# Designing an antibody against a bacterial sulfur carrier

The most distinctive residue of this site is the glycine at the very end of the chain. It belongs to our target, the bacterial molybdopterin synthase sulfur carrier subunit, which uses its Gly-Gly tail to deliver sulfur.

Target sequence: MIKINIEAFAILRDFFGKEFLEYEVPEGTTAQELLKLIAESYPQSEQILNVTRVAHRDEYLSHDEVLIENGSYALIPPVSGG

Starting antibody Fv: VH: DVQLQESGPSLVKPSQTLSLTCSVTGDSVSRNDWSWIRKFPGNRLEYMGFVDILGIIYYNPSLKSRISITRDTSKNQYYLDLNSVTTEDTATYYCANLEKGYWGQGTLVTVSA VL: DIVLTQSPATLSVTPGNSVSLSCRASQSVIIFLHWYQQKSHESPRLLIKYASTLMSGIPSRFSGSGSGTDFTLSINSVETEDFGMYFCQQSLDELVTFGGGTKLEIK

Co-folded model of the target and the binder:
Amino acid sequence: MIKINIEAFAILRDFFGKEFLEYEVPEGTTAQELLKLIAESYPQSEQILNVTRVAHRDEYLSHDEVLIENGSYALIPPVSGG
Amino acid sequence: DVQLQESGPSLVKPSQTLSLTCSVTGDSVSRNDWSWIRKFPGNRLEYMGFVDILGIIYYNPSLKSRISITRDTSKNQYYLDLNSVTTEDTATYYCANLEKGYWGQGTLVTVSA
Amino acid sequence: DIVLTQSPATLSVTPGNSVSLSCRASQSVIIFLHWYQQKSHESPRLLIKYASTLMSGIPSRFSGSGSGTDFTLSINSVETEDFGMYFCQQSLDELVTFGGGTKLEIK
């Protein structure tokens, strides 16, 4: 298990009820798998998460990018709306 | 407590560059989406482009060869340059954060010889 | 481009009556559809974001509904200050687009 930090943007803040999340995920979890895990915790956000991108250090990740211990990840839904 | 204000010339000659500044107070230009929109005579709104929260810039393809959007985070400003203007570029220009619903007051730019 | 078609182009109403304004998208925008009011010589005012979320400070007589391609802005018991232009705007695509607008005017 690794610990990561999540920053939610735009409508995702409304669905989560907060701006920041802390998650523990298995080692080797990808950005796409992270979105699926979050959707399990917040089912109303699933349709939005399906069009959401994950960013780390001001760069968008590919969906198969592996997360790192203590990484900080931004969830960025479609632009201009958020 | 967030305010956006457009500034720049109200009259530009054809073939010149239209340059506008959006000054932002109460929020940071960094880590926000910031847009330029224009409204033509006759109430048609056209989205011109934006800088996203990562600083990546997107332009409306219809303007692609003529438009530049930049930002200066130290001044908390972002900018529009539109090159080679014609009278068809006459419009009211707005800066905006569309997600939060913040709009500047708009500035009318007339392109005339 | 995602085309937003608003109807009707003009809607005449007597104050006190209710109206519905339509916005149809050429392809699904999920809930990434927003409604604005713009009065003469003013900047657009965001009324509704994400199809149905009423913005703070907007009277409760305004409501939005729909998802996918068909969206409606409803105004219950129109007041004289409600006359003006109404635009829908989608934000799913990187190229944001606006509808052509509906003019709400006094009958």
């Amino acid at each position: 298990m690794i610990k990561i930090n999540i920053e939610a943007f735009a409508i995702l803040r409304d669905f989560f009820g907060k701006e920041f999340l802390e998650y523990e995920v298995p080692e080797g979890t990808t950005a796409q798998e992270l979105l699926k895990l979050i959707a399990e915790s917040y089912p109303q956000s699933e349709q939005i998460l399906n069009v959401t991108r994950v960013a780390h250090r001001d760069e968008y990740l590919s969906h198969d990018e592996v997360l790192i211990e203590n990484g900080s990840y931004a969830l960025i839904p479609p632009v201009s709306g958020g | 407590d967030v305010q956006l204000q457009e500034s720049g010339p109200s009259l530009v000659k054809p073939s010149q560059t239209l340059s506008l500044t959006c000054s932002v107070t109460g929020d940071s230009v960094s880590r926000n989406d910031w847009s330029w929109i224009r409204k033509f005579p006759g109430n048609r709104l056209e989205y011109m482009g934006f800088v996203d929260i990562l600083g990546i810039i997107y332009y409306n393809p219809s303007l692609k060869s003529r438009i530049s959007i930049t930002r200066d985070t130290s001044k908390n400003q972002y900018y529009l340059d539109l090159n080679s203007v014609t009278t068809e570029d006459t419009a009211t220009y707005y800066c905006a954060n569309l997600e939060k619903g913040y709009w500047g007051q708009g500035t009318l730019v007339t392109v005339s010889a | 481009d995602i085309v937003l078609t608003q109807s009707p182009a003009t809607l005449s109403v007597t104050p006190g009556n209710s109206v519905s304004l339509s916005c149809r998208a050429s392809q699904s925008v999920i809930i990434f559809l927003h409604w604005y009011q713009q009065k003469s010589h003013e900047s657009p005012r965001l009324l509704i974001k994400y199809a149905s979320t009423l913005m703070s400070g907007i009277p409760s007589r305004f409501s939005g509904s729909g998802s996918g391609t068909d969206f409606t802005l409803s105004i219950n018991s129109v007041e004289t200050e409600d006359f003006g232009m109404y635009f829908c705007q989608q934000s799913l695509d990187e190229l944001v687009t606006f509808g052509g607008g509906t003019k709400l005017e006094i009958k």

Residues marked HC (heavy chain) or LC (light chain) are the antibody's, numbered sequentially along each chain; unmarked residues are the target's. Each mutant is compared with the parent, the best design so far. All structures here are computed, so every effect on binding is a prediction rather than a measurement.

## Tyrosine in place of HC Asp33, leucine in place of LC Ile31, threonine in place of LC Tyr50

The modelled interaction gets weaker. In CDR-H1, HC Tyr33 trades the aspartate's hydrogen bond to the Ser80 backbone for one to the Pro77 backbone, and leans on Val79. LC Leu31 loses Ile48, while LC Thr50 keeps Ile11. The pose shifts, perhaps to accommodate the bulky tyrosine.

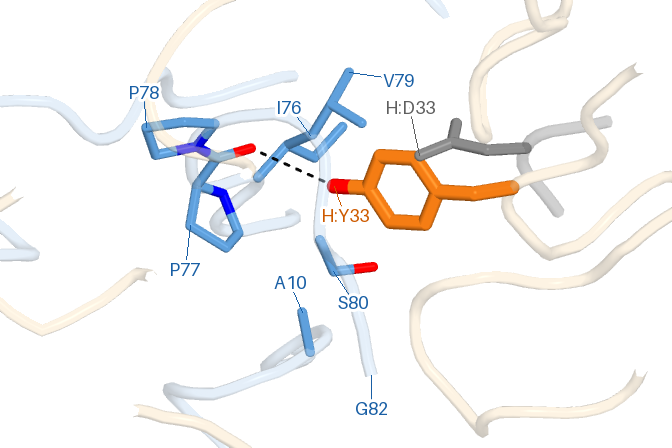
Tyrosine (orange) in place of HC Asp33 (gray), with target residues in blue, including Pro77, Val79 and Ser80. In every panel, a dashed line is a polar contact in that particular model; a bond that most other predictions lack is treated as absent in the text.

## Asparagine in place of HC Asp52, valine in place of HC Ile53, aspartate in place of LC Glu94

This mutant is predicted to boost binding and becomes the parent. In CDR-H2, HC Asn52 preserves the hydrogen bond to Tyr60, and HC Val53 still meets Phe9 but slips off Ile76. In CDR-L3, LC Asp94 forms a salt bridge with Arg53 that the longer glutamate lacks, a plausible source of the gain.

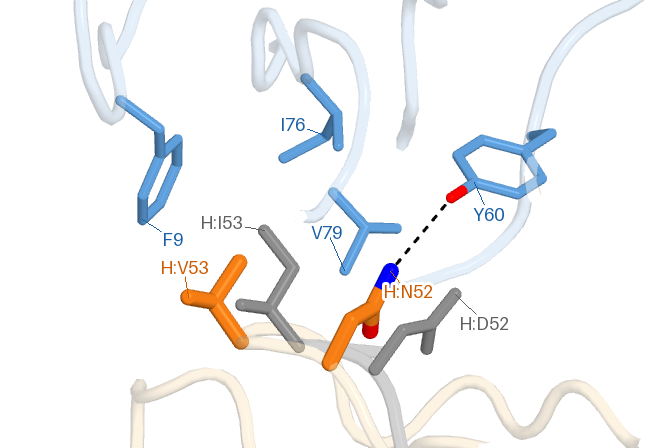
Asparagine in place of HC Asp52 and valine in place of HC Ile53, near Phe9, Tyr60 and Ile76.

## Proline in place of LC Ile31, arginine in place of LC Lys49, valine in place of LC Asp94

Predicted binding falls sharply, and no reliable complex emerges. In the parent, LC Ile31 of CDR-L1 rests on helical Ile48, LC Asp94 pairs with Arg53, and framework LC Lys49 has no lasting contact. Valine cannot form a salt bridge and proline may distort the loop, but the cause is unresolved.

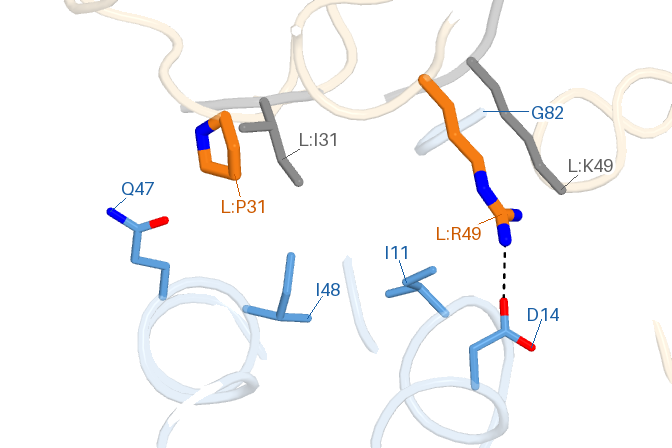
Proline in place of LC Ile31 and arginine in place of LC Lys49, with Ile11, Asp14 and Ile48.

## Phenylalanine in place of LC Tyr50, proline in place of LC Asp94

The modelled interaction gets much weaker. LC Phe50, in CDR-L2, retains Ile11 and adds Gly82, but LC Pro94 gives up Arg53. That missing charge pair is the likelier culprit, and a new one between HC Arg31 and Glu19 does not rescue the mutant.

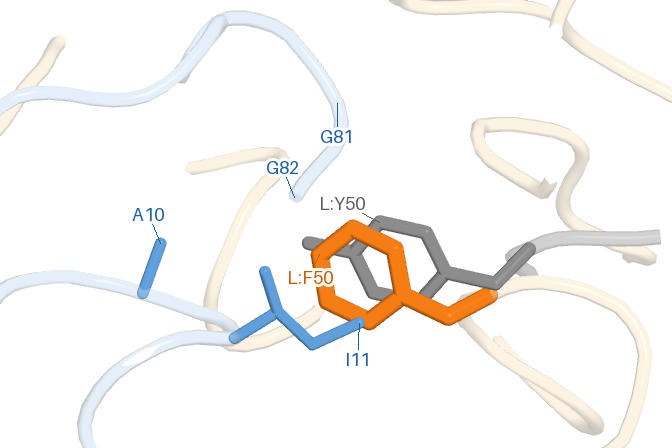
Phenylalanine in place of LC Tyr50, beside Ile11 and Gly82.

## Glutamate in place of HC Leu54, glycine in place of HC Glu99

Together these are predicted to diminish binding greatly. The leucine lies against Asp58 and Ile76; HC Glu54 instead touches Ala55 and Ala74 and brings its negative charge close to Asp58, probably causing repulsion. In CDR-H3, HC Gly99 exchanges the Ala10 contact for a backbone hydrogen bond with Ser80.

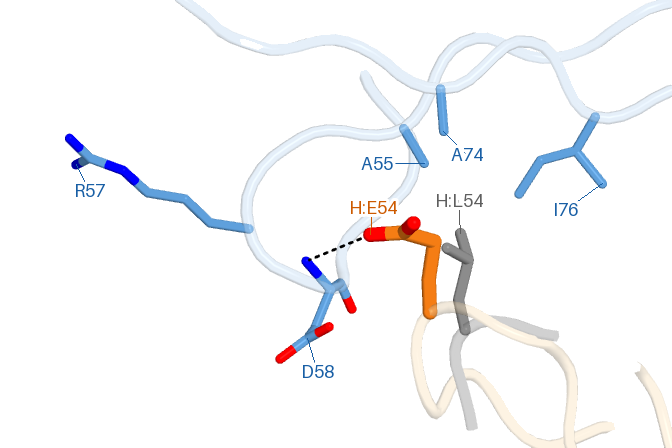
Glutamate in place of HC Leu54, among Ala55, Asp58, Ala74 and Ile76.

## Glycine in place of HC Asp33, valine in place of LC Ile30

Here the modelled interaction weakens. HC Gly33 has no side chain to maintain the parent's contact with Val79, and LC Val30 reaches Gln47 but no longer Val51. Both replacements remove atoms, which may leave the interface looser.

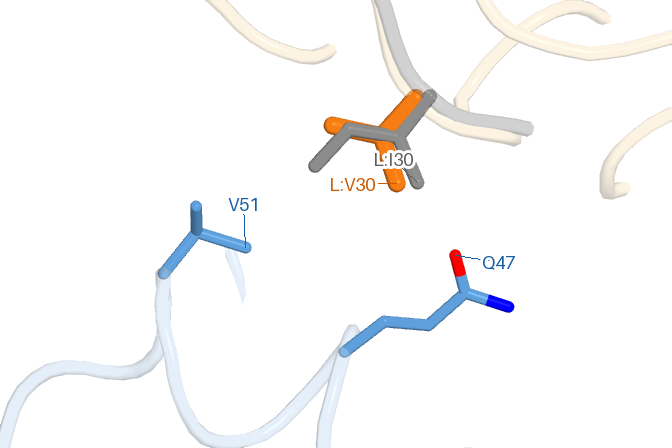
Valine in place of LC Ile30, next to Gln47 and Val51.

## Threonine in place of HC Arg31, glycine in place of LC Tyr50, glutamine in place of LC Leu92

The predicted loss of binding is large, with no dependable pose to inspect. The parent's HC Arg31 forms salt bridges with Glu7 and Asp58, LC Tyr50 covers Ile11, and LC Leu92 meets Val51 and Pro78. Removing a charge and nonpolar surface together plausibly costs too much.

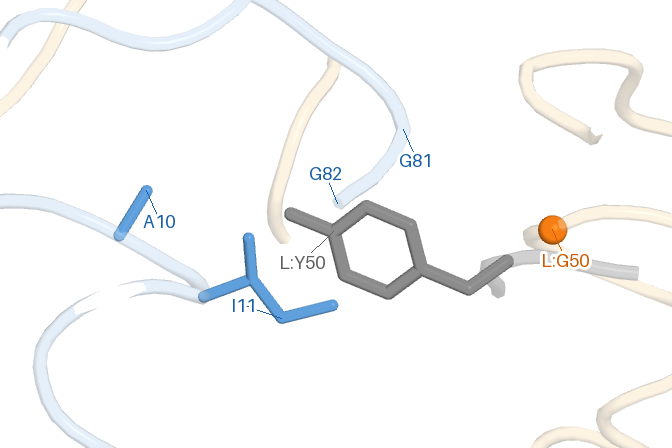
Glycine in place of LC Tyr50, near Ala10 and Ile11.

## Isoleucine in place of HC Leu54, asparagine in place of LC Val96

The modelled interaction gets stronger, making this the new parent. HC Ile54 keeps Asp58 and Ile76 and adds Tyr60, so branching nearer the backbone may suit this surface. LC Asn96 gives up the valine's contact with Ser80 without finding a steady partner.

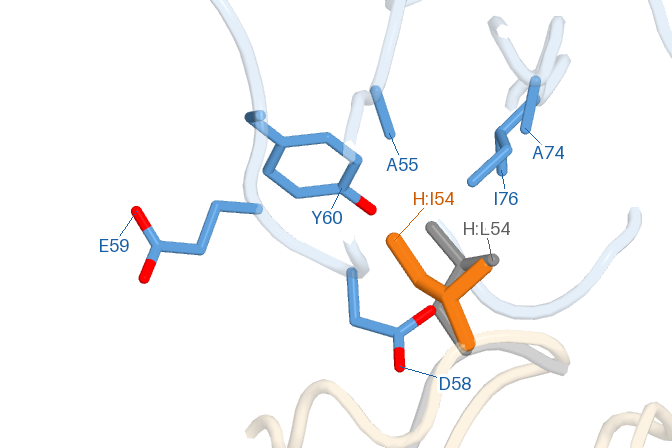
Isoleucine in place of HC Leu54, with Asp58, Tyr60 and Ile76.

## Isoleucine in place of LC Tyr50, glutamine in place of LC Ser91

This pair is predicted to diminish binding severely. LC Ile50 holds Ile11 and adds Val79, which LC Gln91 also contacts, whereas the serine only grazes Pro78. LC Ile31 loses Ile48, but the contacts hardly explain so large a drop.

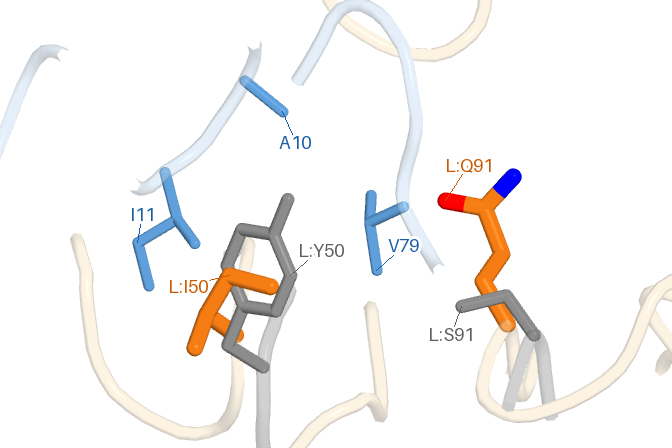
Isoleucine in place of LC Tyr50 and glutamine in place of LC Ser91, around Ile11 and Val79.

## Lysine in place of LC His34, arginine in place of LC Tyr50

Predicted binding declines. Unlike the histidine, LC Lys34 engages the tail, hydrogen bonding to the Ser80 backbone. LC Arg50 keeps Ile11, touches Gly82 and bonds to the Gly81 backbone. However, LC Ile31 loses Ile48 and LC Phe32 loses Pro78, suggesting that the polar gains cost hydrophobic packing.

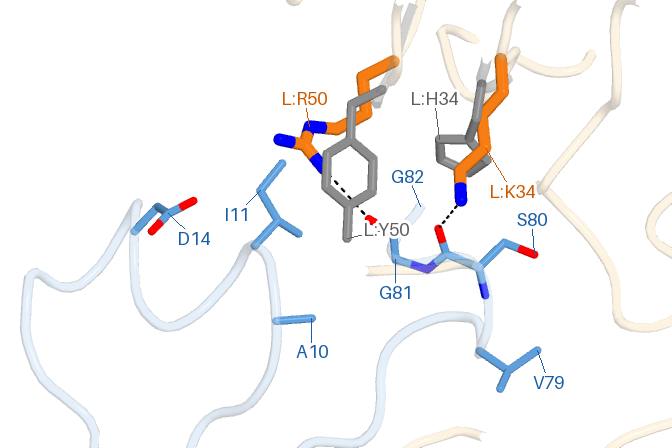
Lysine in place of LC His34 and arginine in place of LC Tyr50, with Ile11, Ser80, Gly81 and Gly82.

## Methionine in place of HC Phe50, glutamate in place of HC Val53, proline in place of HC Ile56

The modelled interaction becomes far weaker. HC Met50 gains Gly81, but HC Glu53 abandons Phe9 and Ile76, a greasy patch ill suited to a charge. Tyr60 loses both its packing against HC position 56 and its hydrogen bond from HC Asn52.

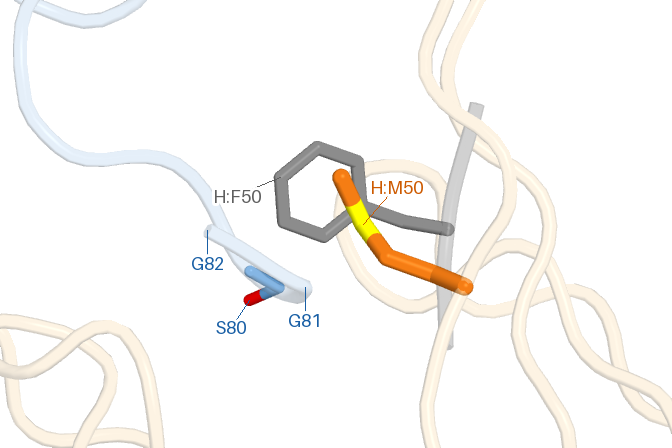
Methionine in place of HC Phe50, beside Ser80, Gly81 and Gly82.

## Asparagine in place of HC Asp33, alanine in place of HC Ser35, methionine in place of HC Leu98

These replacements are predicted to boost binding, and all carry forward. Where the aspartate only brushes Ser80, HC Asn33 nestles against Val79 and Gly82; a neutral amide may sit better near the terminal carboxylate. HC Met98 reaches Ser80 and Gly81, which the leucine misses, and HC Ala35 newly skims Gly81. LC His34 also gains a hydrogen bond to Ser80.

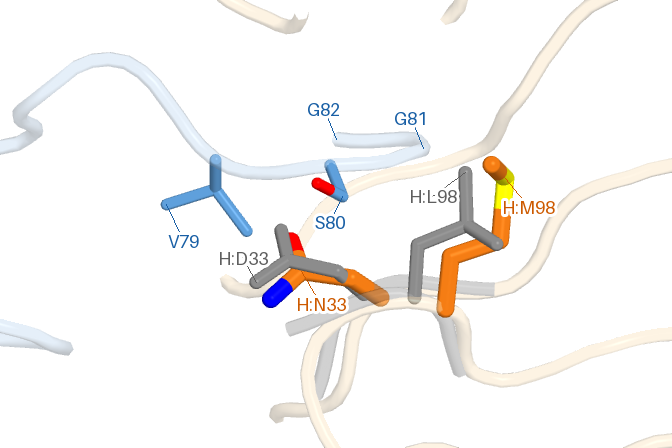
Asparagine in place of HC Asp33 and methionine in place of HC Leu98, along Val79, Ser80, Gly81 and Gly82.

## Leucine in place of HC Ile54, phenylalanine in place of HC Ile56, glutamate in place of LC Asn96

The modelled interaction gets weaker despite added contacts. HC Leu54 picks up Ala55 and Ile76, and HC Phe56 stays on Tyr60. LC Glu96 touches Ser80 and keeps the hydrogen bond that the parent's asparagine now makes to the Gly81 backbone. HC Asn33 loses Val79, and an acid near the target's C-terminus may be unwelcome.

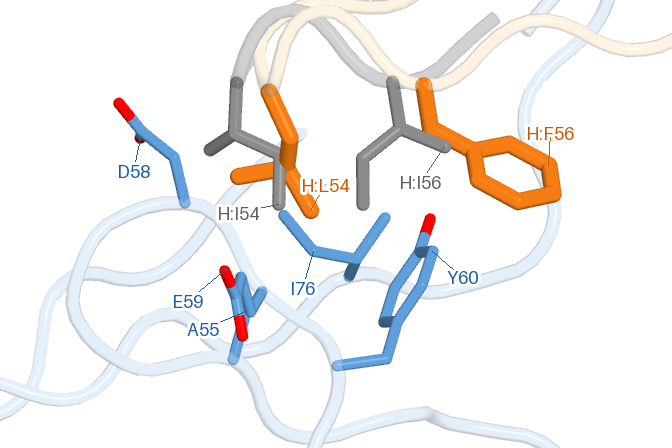
Leucine in place of HC Ile54 and phenylalanine in place of HC Ile56, near Ala55, Asp58, Tyr60 and Ile76.

## Tyrosine in place of HC Ile54, serine in place of LC Asn96

Binding is predicted to diminish steeply. HC Tyr54 trades Tyr60 for Ala74 and Ile76, and the shorter LC Ser96 drops the Gly81 bond. HC Arg31 also loses Glu7, and HC Asn33 loses Val79 and Gly82, as though the large ring displaces the neighboring loop.

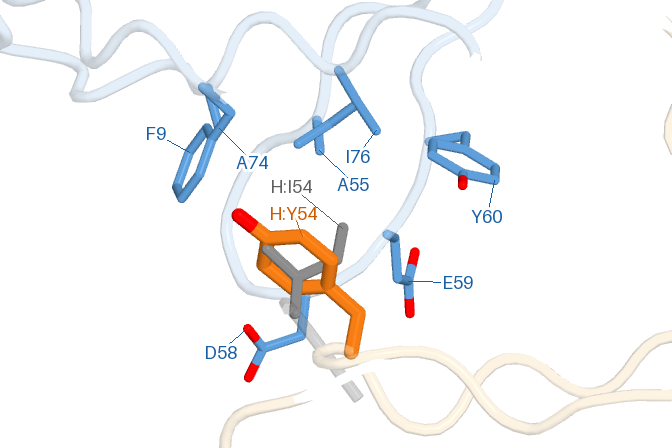
Tyrosine in place of HC Ile54, among Asp58, Tyr60, Ala74 and Ile76.

## Isoleucine in place of HC Val53, threonine in place of LC Phe32, glutamine in place of LC Ser91

The modelled interaction is much weaker. HC Ile53 adds Ile76, and LC Gln91 turns packing against Ser80 into a bond to its backbone. But the phenylalanine spans Ile48, Val51 and Pro78, while little LC Thr32 only grazes Ile48 and Pro78, a likely liability. Several HC contacts with the tail also vanish.

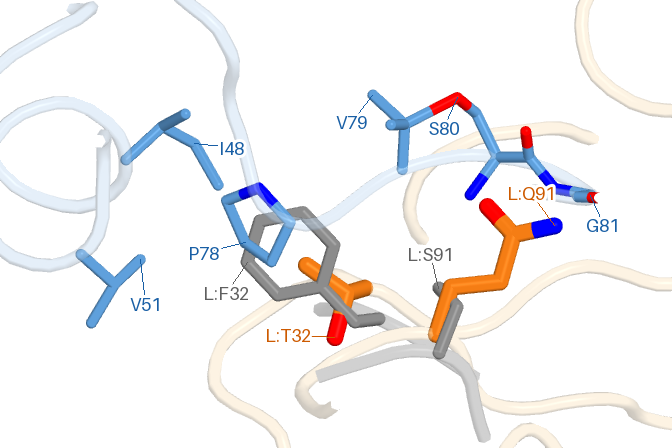
Threonine in place of LC Phe32 and glutamine in place of LC Ser91, with Ile48, Val51, Pro78 and Ser80.

## What this target wants

The best design carries HC Asn33, Ala35, Asn52, Val53, Ile54 and Met98, plus LC Asp94 and Asn96. It is predicted to bind far more strongly than the starting antibody, with a confidently modelled interface.

Final sequence: VH: DVQLQESGPSLVKPSQTLSLTCSVTGDSVSRNNWAWIRKFPGNRLEYMGFVNVIGIIYYNPSLKSRISITRDTSKNQYYLDLNSVTTEDTATYYCANMEKGYWGQGTLVTVSA VL: DIVLTQSPATLSVTPGNSVSLSCRASQSVIIFLHWYQQKSHESPRLLIKYASTLMSGIPSRFSGSGSGTDFTLSINSVETEDFGMYFCQQSLDDLNTFGGGTKLEIK

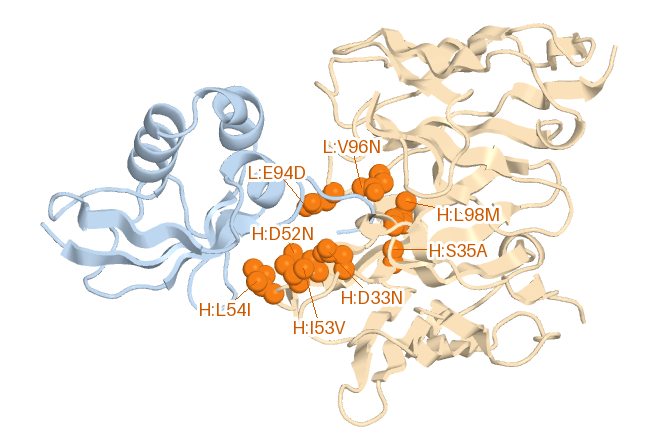
The final complex, with the target pale blue, the antibody pale orange and side chains that differ from the start as orange spheres.

Because the replacements come in groups, individual preferences remain inferences. The predictions favor enclosing the tail, Val79 to Gly82, with neutral side chains: HC Asn33 and Met98 for packing, and LC His34, Gln89 and Asn96 for hydrogen bonds.

They also favor aliphatic residues at HC 53, 54 and 56 against Phe9 and Tyr60, with HC Asn52 bonding to the latter. LC Ile30, Ile31, Phe32 and Leu92 supply hydrophobic cover for Ile48, Val51 and Pro78, and LC Tyr50 covers Ile11. Complementary charges pair HC Arg31 with Glu7 and LC Asp94 with Arg53.

The modelled results argue against acids at HC 53 or 54, tyrosine at HC 33 or 54, glutamine at LC 91, prolines in these contact loops, and shrinking or replacing LC Phe32 and Tyr50.